Target, a UBP-type domain-containing protein: MSASIQSDVPPSGTGCVECLEAGGWWVHLRRCAACGHVGCCDTSPAQHATAHFRATGHAVIQSFEPGEDWFWDFAAEQAGSGPELAPPTSRPVDQPVPGPAGAVPADWRSKIH

Starting design, a 79-residue minibinder: QNPIEFFSDKEFFDKIMKMFKENGLDEEIEKLKGGEFDEIDFIKVVRKLRIKNNRKFLSIPADDDKMKKILKRLKKKQQ

The predicted pose of the binder on its target:
């Protein structure tokens, strides 16, 4: 039974949950469409959105970047469109990329996937 | 519940190429069409576009890793 999209669940915050706990950093953010977990993208060193899928089985994410509304299904390995999710629909527009401020190494471009 | 309406791999590729053309990247498009394309070079063009537009004007259907997966699938299918 799939509750792959719960459109009324808000995002967990404005940054990657696991990166913030560990003092890590992210390039872009993804939001779990089932539970609202915000994790770092597959370009980011730690790939926490994928790890969240592996740990929970929640296969569907939406971009959490401003101006992006695409979904990704990790099980199908396909992009697509989906329903409007509960606000906020993105991180703040003025939040640094990569982030968070102060945690990003100067040579970060050599450390992405 | 509310299922995803998936883009086919061809639809995904066509959306990206249309985005390139709308943003004046015709020279980059010609390089990518010159035979077997390299997914890394494709991603470099997308990154350049994202920087140029400050991301606030783009709805890009996947991040770099996901685009790479889709492009690899599409390339295998054409072989």
């Amino acid at each position: 039974m799939s509750a792959s999209i719960q459109s009324d669940v808000p995002p967990s915050g404005t940054g990657c949950v696991e990166c913030l706990e560990a003092g890590g950093w992210w390039v872009h953010l993804r939001r779990c469409a089932a539970c609202g977990h915000v994790g770092c993208c597959d370009t980011s060193p730690a790939q926490h959105a994928t790890a969240h899928f592996r740990a929970t089985g929640h296969a569907v994410i939406q971009s959490f970047e401003p101006g992006e509304d695409w979904f990704w299904d990790f099980a199908a390995e396909q992009a697509g469109s989906g329903p409007e999710l509960a606000p906020p629909t993105s991180r703040p527009v003025d939040q640094p990329v990569p982030g968070p401020a102060g945690a990003v190494p100067a040579d970060w471009r050599s450390k992405i996937h | 519940q509310n299922p995803i309406e998936f883009f086919s791999d061809k639809e995904f590729f066509d959306k990206i190429m249309k985005m390139f053309k709308e943003n004046g990247l015709d020279e980059e498009i010609e390089k990518l069409k010159g035979g077997e394309f390299d997914e890394i070079d494709f991603i470099k063009v997308v990154r350049k576009l994202r920087i140029k537009n400050n991301r606030k004007f783009l709805s890009i259907p996947a991040d770099d890793d996901k685009m790479k997966k889709i492009l690899k699938r599409l390339k295998k299918k054409q072989q």

The site included a strand and flanking loops running from the target's Trp70 to Pro83, along with its Arg30 and Asp42. The binder's N-terminal loop lay along residues 78 to 83, while its fourth helix faced the target's Trp72 and nearby charges. All structures and outcomes here were computed, with each effect inferred by comparing predicted interfaces and none measured.

Edited residues always belong to the binder. Each trial was built on and compared with the reference, the best design so far, which was initially the starting design.

## Trial 1: positions 2, 4 and 7

Changing Asn2 to Ile, Ile4 to Asn and Phe7 to Ser was predicted to be strongly deleterious. No reliable pose emerged. Ile4 had nestled among the target's Ile5, Val60 and Phe71, and Phe7 had covered its Ala79 and Gly80. Polar replacements probably suited these nonpolar surfaces poorly.

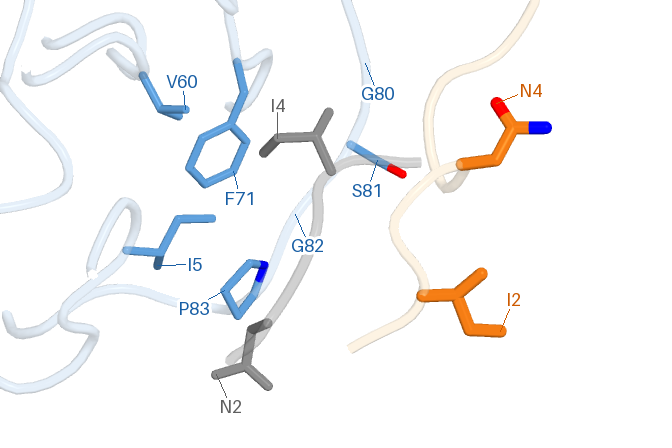
Ile4 to Asn and Asn2 to Ile on the earlier pose, with old side chains gray, new ones orange and target residues, including Val60, Phe71 and Pro83, blue. Only one of the repeated predictions is pictured each time, with dashes for its possible hydrogen bonds; only those that persist from model to model count as bonds in the text.

## Trial 2: positions 6, 63 and 70

With Phe6 to Met, Asp63 to Gly and Ile70 to Arg, predicted affinity decreased sharply. The model could not place the binder confidently. Glycine could not keep Asp63's salt bridge with the target's Arg30, and arginine put a charge where Ile70 had met the target's Trp72.

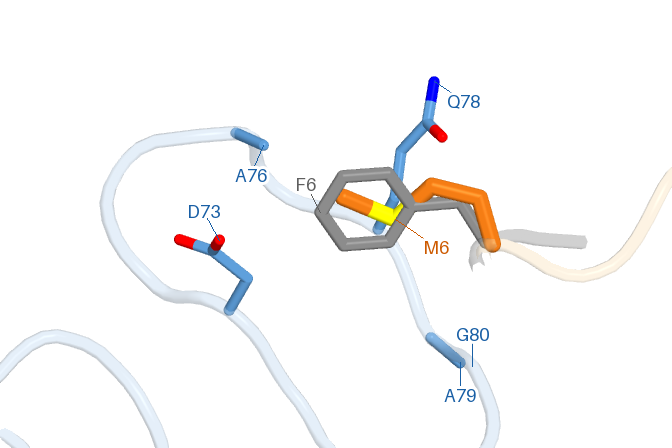
Phe6 to Met near the target's Asp73, Ala76 and Gln78.

## Trial 3: positions 2, 55 and 58

Asn2 to Ser, Arg55 to Leu and Leu58 to Glu were together predicted to diminish binding. Each made new target contacts: Ser2 with Asp73, Leu55 with His28 and Val97, and Glu58 with His28 and Arg30. However, the pose shifted and Ile4 left the target's Ile5, Val60 and Gly80, perhaps outweighing those gains.

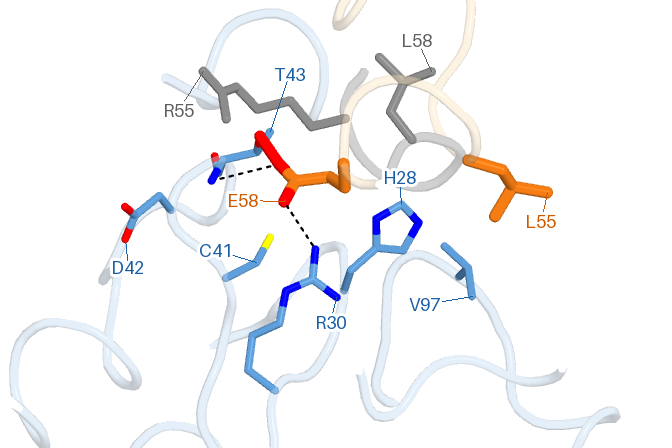
Leu58 to Glu and Arg55 to Leu on the new pose, near the target's His28, Arg30 and Val97.

## Trial 4: positions 6, 47 and 62

The combination of Phe6 to Leu, Arg47 to Leu and Ala62 to Ser was predicted to be highly deleterious. It gave no dependable pose. Arg47 and Ala62 had only grazed the target, so suspicion fell on losing Phe6's ring, which had rested against the target's Asp73, Ala76 and Gln78.

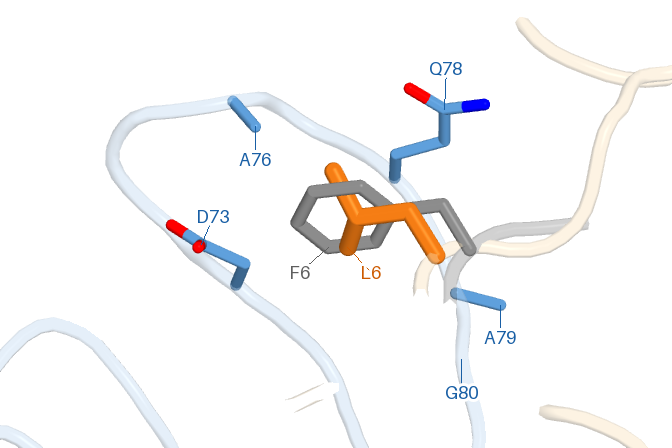
Phe6 to Leu beside the target's Asp73, Ala76 and Gln78.

## Trial 5: positions 6, 62 and 73

Predicted affinity decreased with Phe6 to Leu, Ala62 to Met and Arg73 to Glu. Leu6 still reached the target's Ala76 and Gln78, so leucine alone could not explain the previous collapse. Glu73 lost arginine's hydrogen bond to the backbone of the target's Glu77, as a carboxylate cannot donate one, and the pose moved.

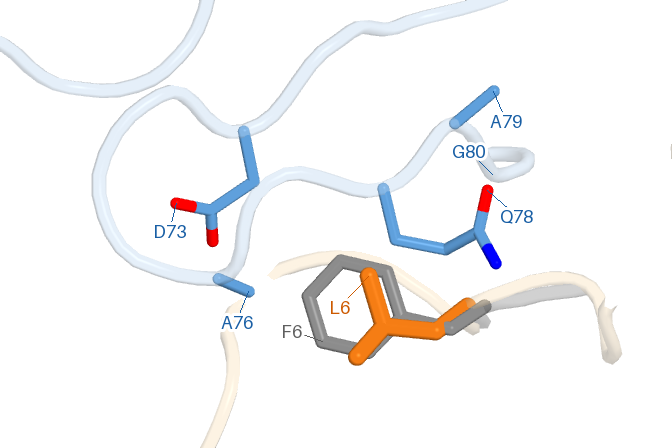
Phe6 to Leu with the target's Ala76, Gln78 and Ala79.

## Trial 6: positions 58, 62 and 70

Replacing Leu58 with Lys, Ala62 with Gln and Ile70 with Thr was predicted to be deleterious. Gln62 gained a hydrogen bond to the target's Glu68, but the smaller, more polar Thr70 only brushed the target's Trp72. Covering that indole may have mattered more than the added bond.

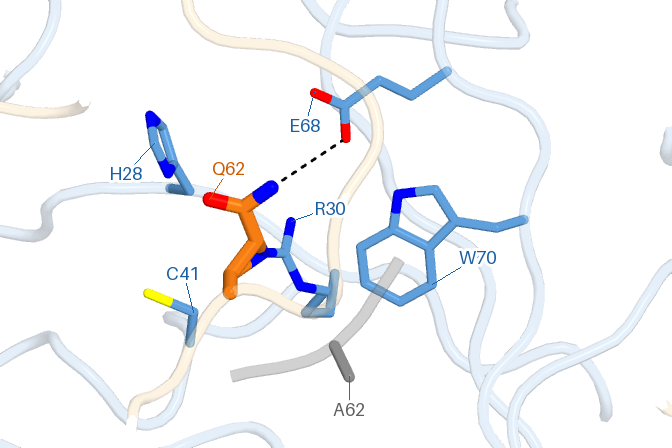
Ala62 to Gln on the new pose, near the target's Glu68 and Trp70.

## Trial 7: positions 4, 7 and 12

Ile4 to Val, Phe7 to Met and Phe12 to Lys were predicted to diminish binding greatly. The binder's placement became uncertain. Both phenylalanines had leaned on the target's Ala79, and valine offered less bulk than Ile4, so the set probably thinned one continuous hydrophobic contact.

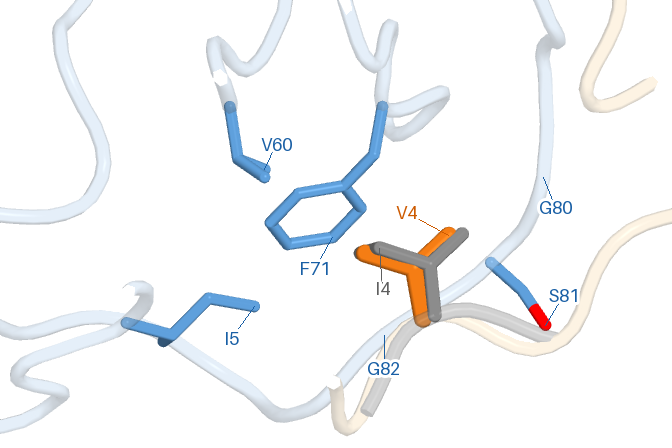
Ile4 to Val among the target's Ile5, Val60 and Phe71.

## Trial 8: positions 4, 6 and 65

A large decrease in predicted affinity followed Ile4 to Ser, Phe6 to Asn and Asp65 to His. No trustworthy pose remained. Histidine removed a negative charge that had sat near the target's Asp42, but any relief apparently could not offset making two hydrophobic loop residues polar.

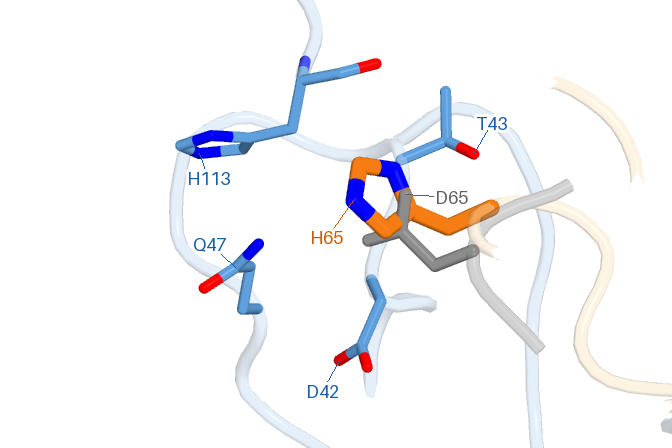
Asp65 to His near the target's Asp42 and Thr43.

## Trial 9: positions 5, 58 and 64

Changing Glu5 to His, Leu58 to Tyr and Asp64 to Glu was predicted to be neutral, and the reference stayed. Position 5 bonded to the target's Ser81 through its backbone, which histidine preserved. Tyr58 and Glu64 only skimmed the surface. The pose shifted, pairing the binder's Asp41 with the target's Arg109 while trimming contacts of Ile4 and Phe6.

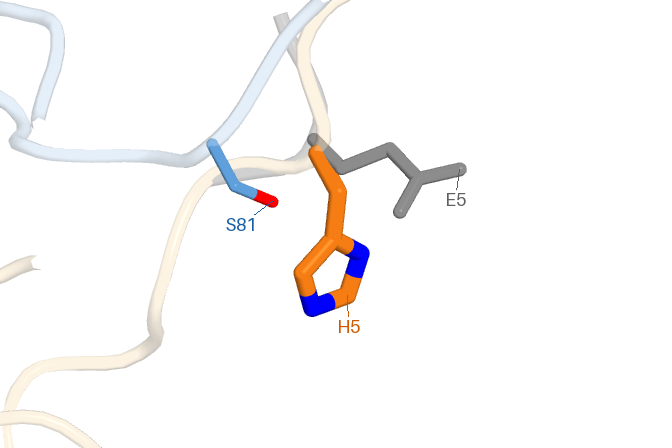
Glu5 to His beside the target's Ser81.

## Trial 10: positions 6, 61 and 73

Phe6 to Ala, Pro61 to His and Arg73 to Phe were predicted to diminish binding. His61 settled against the target's Ile61, Trp72 and Phe74, but Ala6 kept only the target's Gln78, and Phe73 made no lasting contact. The shifted pose also drew Ile4 away from the target's Ile5 and Val60.

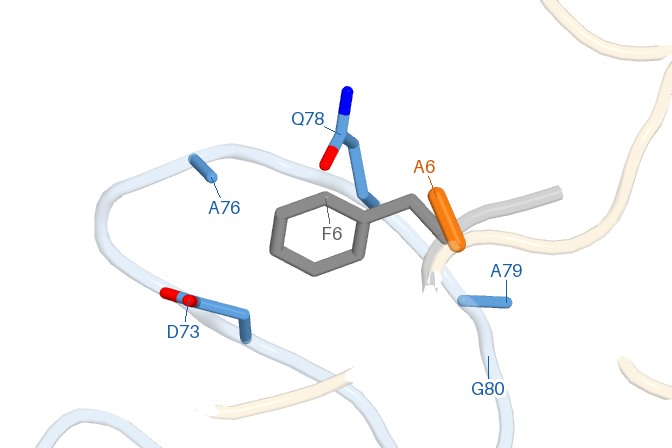
Phe6 to Ala near the target's Asp73, Ala76 and Gln78.

## Trial 11: positions 3, 63 and 73

Predicted affinity decreased after Pro3 to Thr, Asp63 to Tyr and Arg73 to Tyr. Neither tyrosine engaged the target steadily, so the links to its Arg30 and Glu77 backbone disappeared. As the binder moved, Lys66 also lost its salt bridge with the target's Asp42, and new contacts elsewhere apparently fell short of compensating.

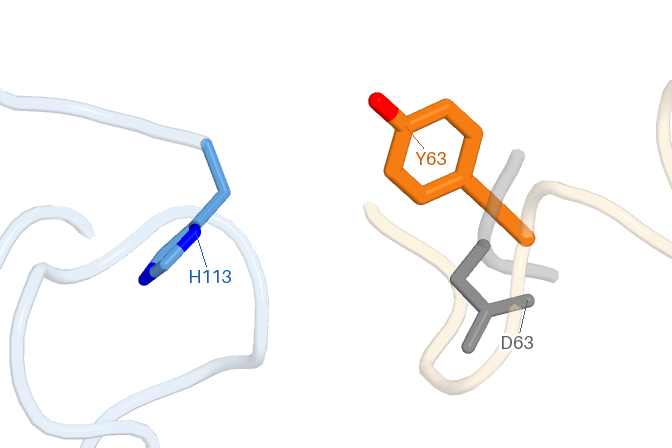
Asp63 to Tyr on the new pose, with the target's His113.

## Trial 12: positions 65, 66 and 73

The helix 4 edits Asp65 to Ala, Lys66 to Arg and Arg73 to Lys were predicted to be deleterious. Although both basic positions kept their charge, Arg66 abandoned the target's Asp42 and Trp72, and Lys73 found no stable partner. Ile70 also slid off Trp72, suggesting that side-chain shape mattered alongside charge.

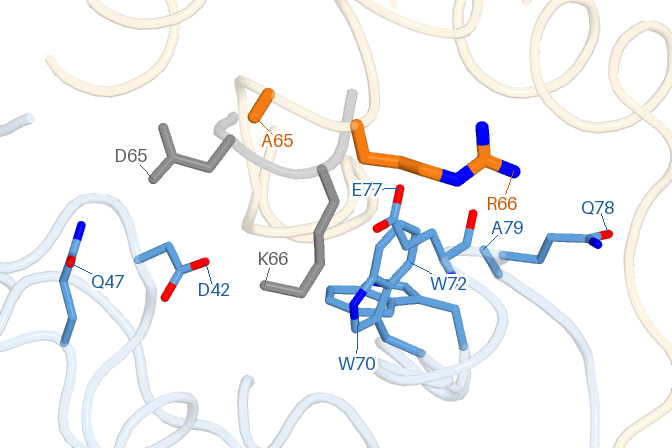
Lys66 to Arg and Asp65 to Ala near the target's Asp42, Trp72 and Gln78.

## Trial 13: positions 4, 6 and 73

Ile4 to His, Phe6 to Lys and Arg73 to Val were predicted to diminish binding severely. The model found no convincing arrangement. Polar groups replaced two hydrophobic contacts, and valine's side chain could not hydrogen-bond to the target's Glu77, so any of these edits could have contributed.

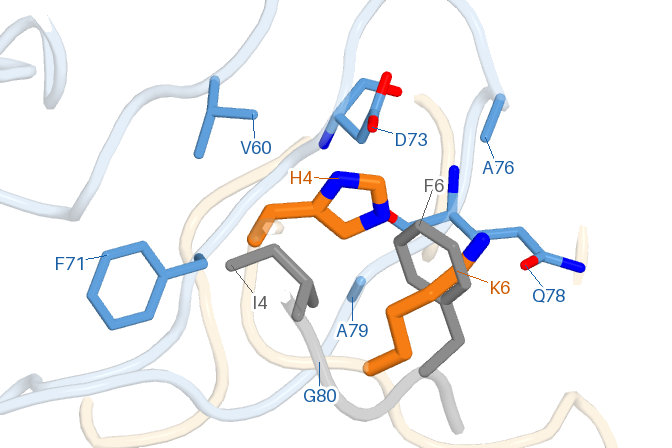
Ile4 to His and Phe6 to Lys on the earlier pose, near the target's Val60, Phe71 and Gln78.

## Trial 14: positions 43, 44 and 46

With Ile43 to Phe, Lys44 to Glu and Val46 to His, predicted affinity increased, and this design became the reference. None of these helix 3 positions had held a steady target contact. In the shifted pose, Phe43 lay against the target's Val27, His28, Val97 and Trp108, a largely hydrophobic patch suited to an aromatic ring. Glu44, its charge reversed, joined the binder's Asp41 in pairing with the target's Arg109. His46 touched the target's His28 and hydrogen-bonded to its Glu68. The benefit probably came from adding this whole face.

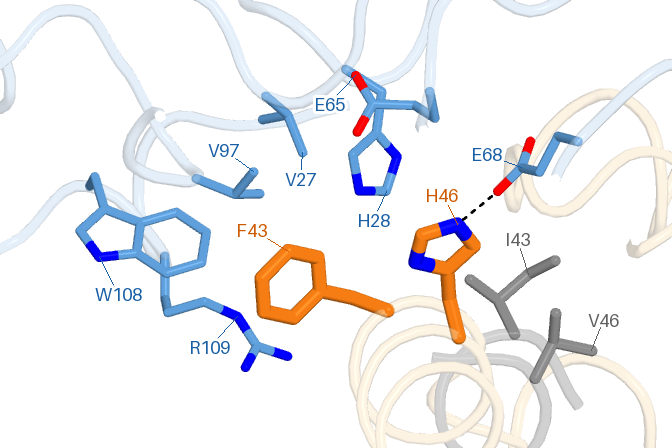
Ile43 to Phe and Val46 to His on the new pose, near the target's Val27, His28, Glu68 and Trp108.

## Trial 15: positions 4, 6 and 59

Changing Ile4 to Tyr, Phe6 to Gln and Ser59 to Tyr was predicted to be strongly deleterious. Tyr4 kept most of isoleucine's neighbors and even bonded to the backbone of the target's Gln78. Gln6, however, lost the target's Asp73 and Ala76, and Tyr59 gave up serine's hydrogen bond to its Asp69. These contacts did not fully explain so large a drop.

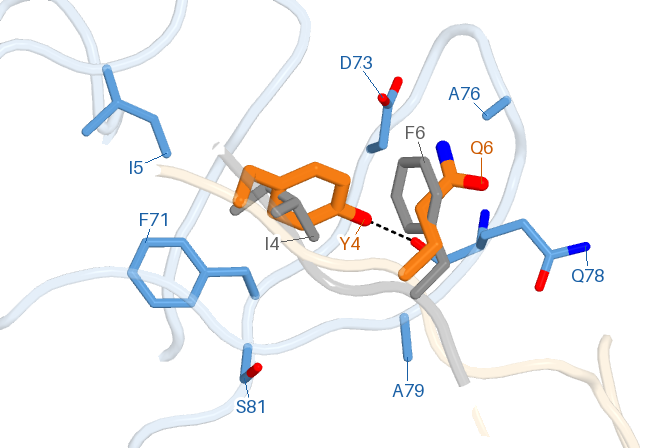
Ile4 to Tyr and Phe6 to Gln near the target's Phe71, Asp73 and Gln78.

## Trial 16: positions 2, 5 and 66

Asn2 to Gln, Glu5 to His and Lys66 to Ile were predicted to boost binding, and all were carried forward. Ile66 traded a salt bridge with the target's Asp42 for hydrophobic contact spanning its Trp70 and Trp72, while the binder's Asp65 gained a salt bridge with the target's Arg30. Gln2 lost a hydrogen bond to the target's Asp73, and His5 kept its backbone bond. Position 66 was therefore a plausible, though unproven, source of the gain.

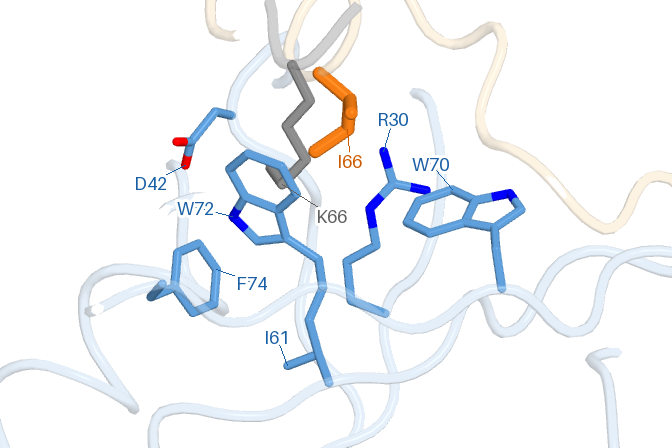
Lys66 to Ile near the target's Asp42, Trp70 and Trp72.

## Trial 17: positions 57, 58 and 65

The set Phe57 to Lys, Leu58 to Ile and Asp65 to Glu was predicted to be beneficial and gave a new reference. Lys57 stayed against the target's Gly67 and Asp69, bringing positive charge to an acidic loop. Ile58 retained backbone bonds to both and added contact with the target's Glu68. The longer Glu65 kept the salt bridge to the target's Arg30, bonded to its Thr43 and no longer crowded the charge of its Asp42. The binder's Arg50 also paired with the target's own Glu65.

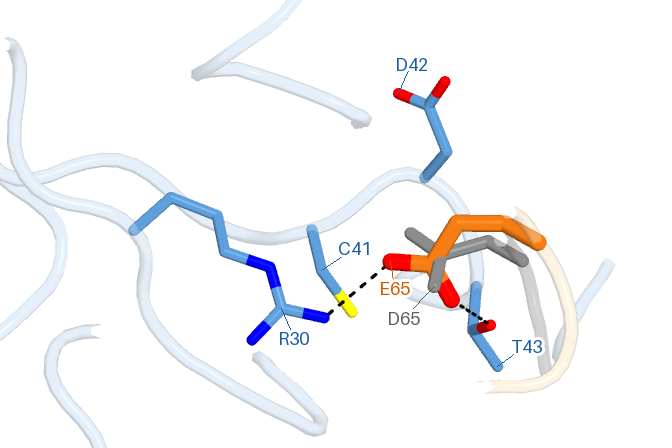
Asp65 to Glu among the target's Arg30, Asp42 and Thr43.

## Trial 18: positions 3, 43 and 61

Predicted affinity decreased steeply with Pro3 to Arg, Phe43 to Val and Pro61 to Ser. Of phenylalanine's target partners, the small Val43 retained only Trp108. Ser61 exchanged proline's contacts with the target's Trp70 and Ala79 for hydrogen bonds to its Arg30 and Glu68, while His46 and Arg50 lost polar links. The new bonds apparently could not repay these losses.

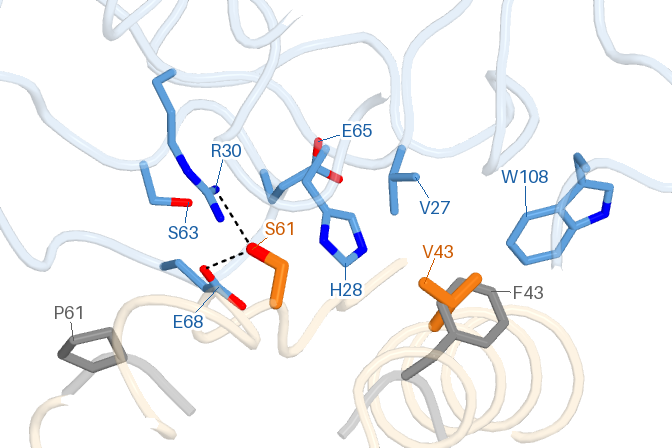
Phe43 to Val and Pro61 to Ser near the target's Val27, Arg30, Glu68 and Trp108.

## Trial 19: positions 43, 57 and 63

Phe43 to Tyr, Lys57 to Arg and Asp63 to Glu were predicted to diminish binding. Tyr43 bonded to the backbone of the target's Val97 but packed less widely. Arg57 formed a salt bridge with the target's Asp69 while leaving its Gly67, and Glu63 kept the bonds to its His28 and Arg30. The contacts offered no clear explanation.

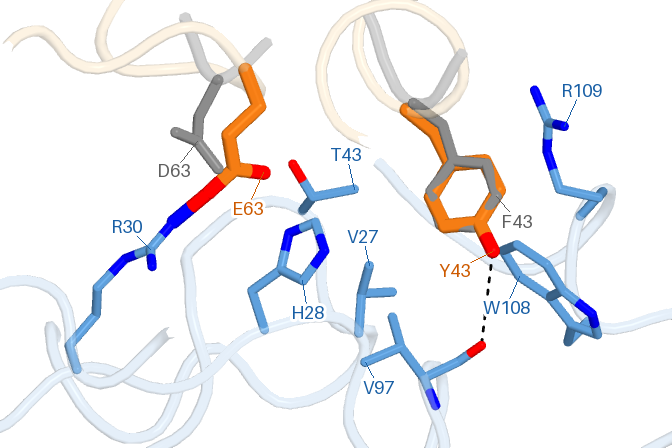
Phe43 to Tyr and Asp63 to Glu near the target's His28, Arg30, Val97 and Trp108.

## What the predictions favored

The best design came from trial 17 and also carried the edits of trials 14 and 16. Its modelled interface was confident, and its predicted affinity far exceeded that of the starting design.

Final design: QQPIHFFSDKEFFDKIMKMFKENGLDEEIEKLKGGEFDEIDFFEVHRKLRIKNNRKKISIPADDEIMKKILKRLKKKQQ

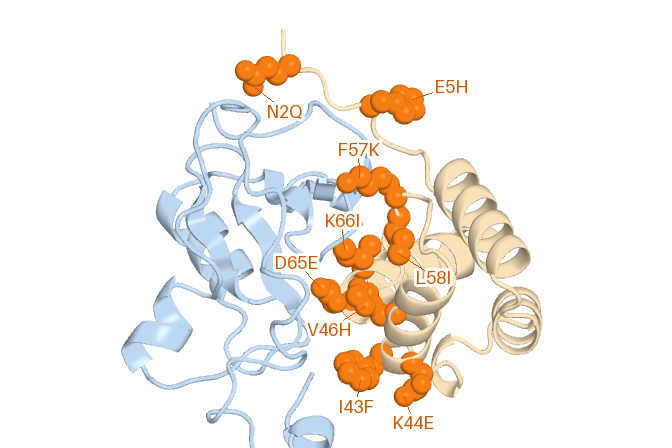
The final complex, with the target pale blue, the binder pale orange and side chains differing from the start as orange spheres.

Because edits came in groups, no single position's effect was isolated. Taken together, the predictions favored a hydrophobic N-terminal loop, with Ile4 against the target's Val60 and Phe71, Phe6 against its Gln78, and Phe7 and Phe12 over its Ala79. On helix 3 they favored phenylalanine at 43 for the target's Val27, Val97 and Trp108, acids at 41 and 44 for its Arg109, and histidine at 46 for its Glu68.

Further along, they favored the backbone of Ile58 and a serine at 59 bonding to the target's 67 to 69 loop, with Pro61, Ile66 and Ile70 covering its Trp70 and Trp72. Acids at 63 and 65 suited the target's Arg30, and Arg73 suited its Glu77.

The predictions disfavored every set that replaced Ile4, Phe6, Phe7, Asp63, Ile70 or Arg73, as well as those replacing Phe43. Above all, they argued against gaining hydrogen bonds or salt bridges at the expense of established hydrophobic contacts.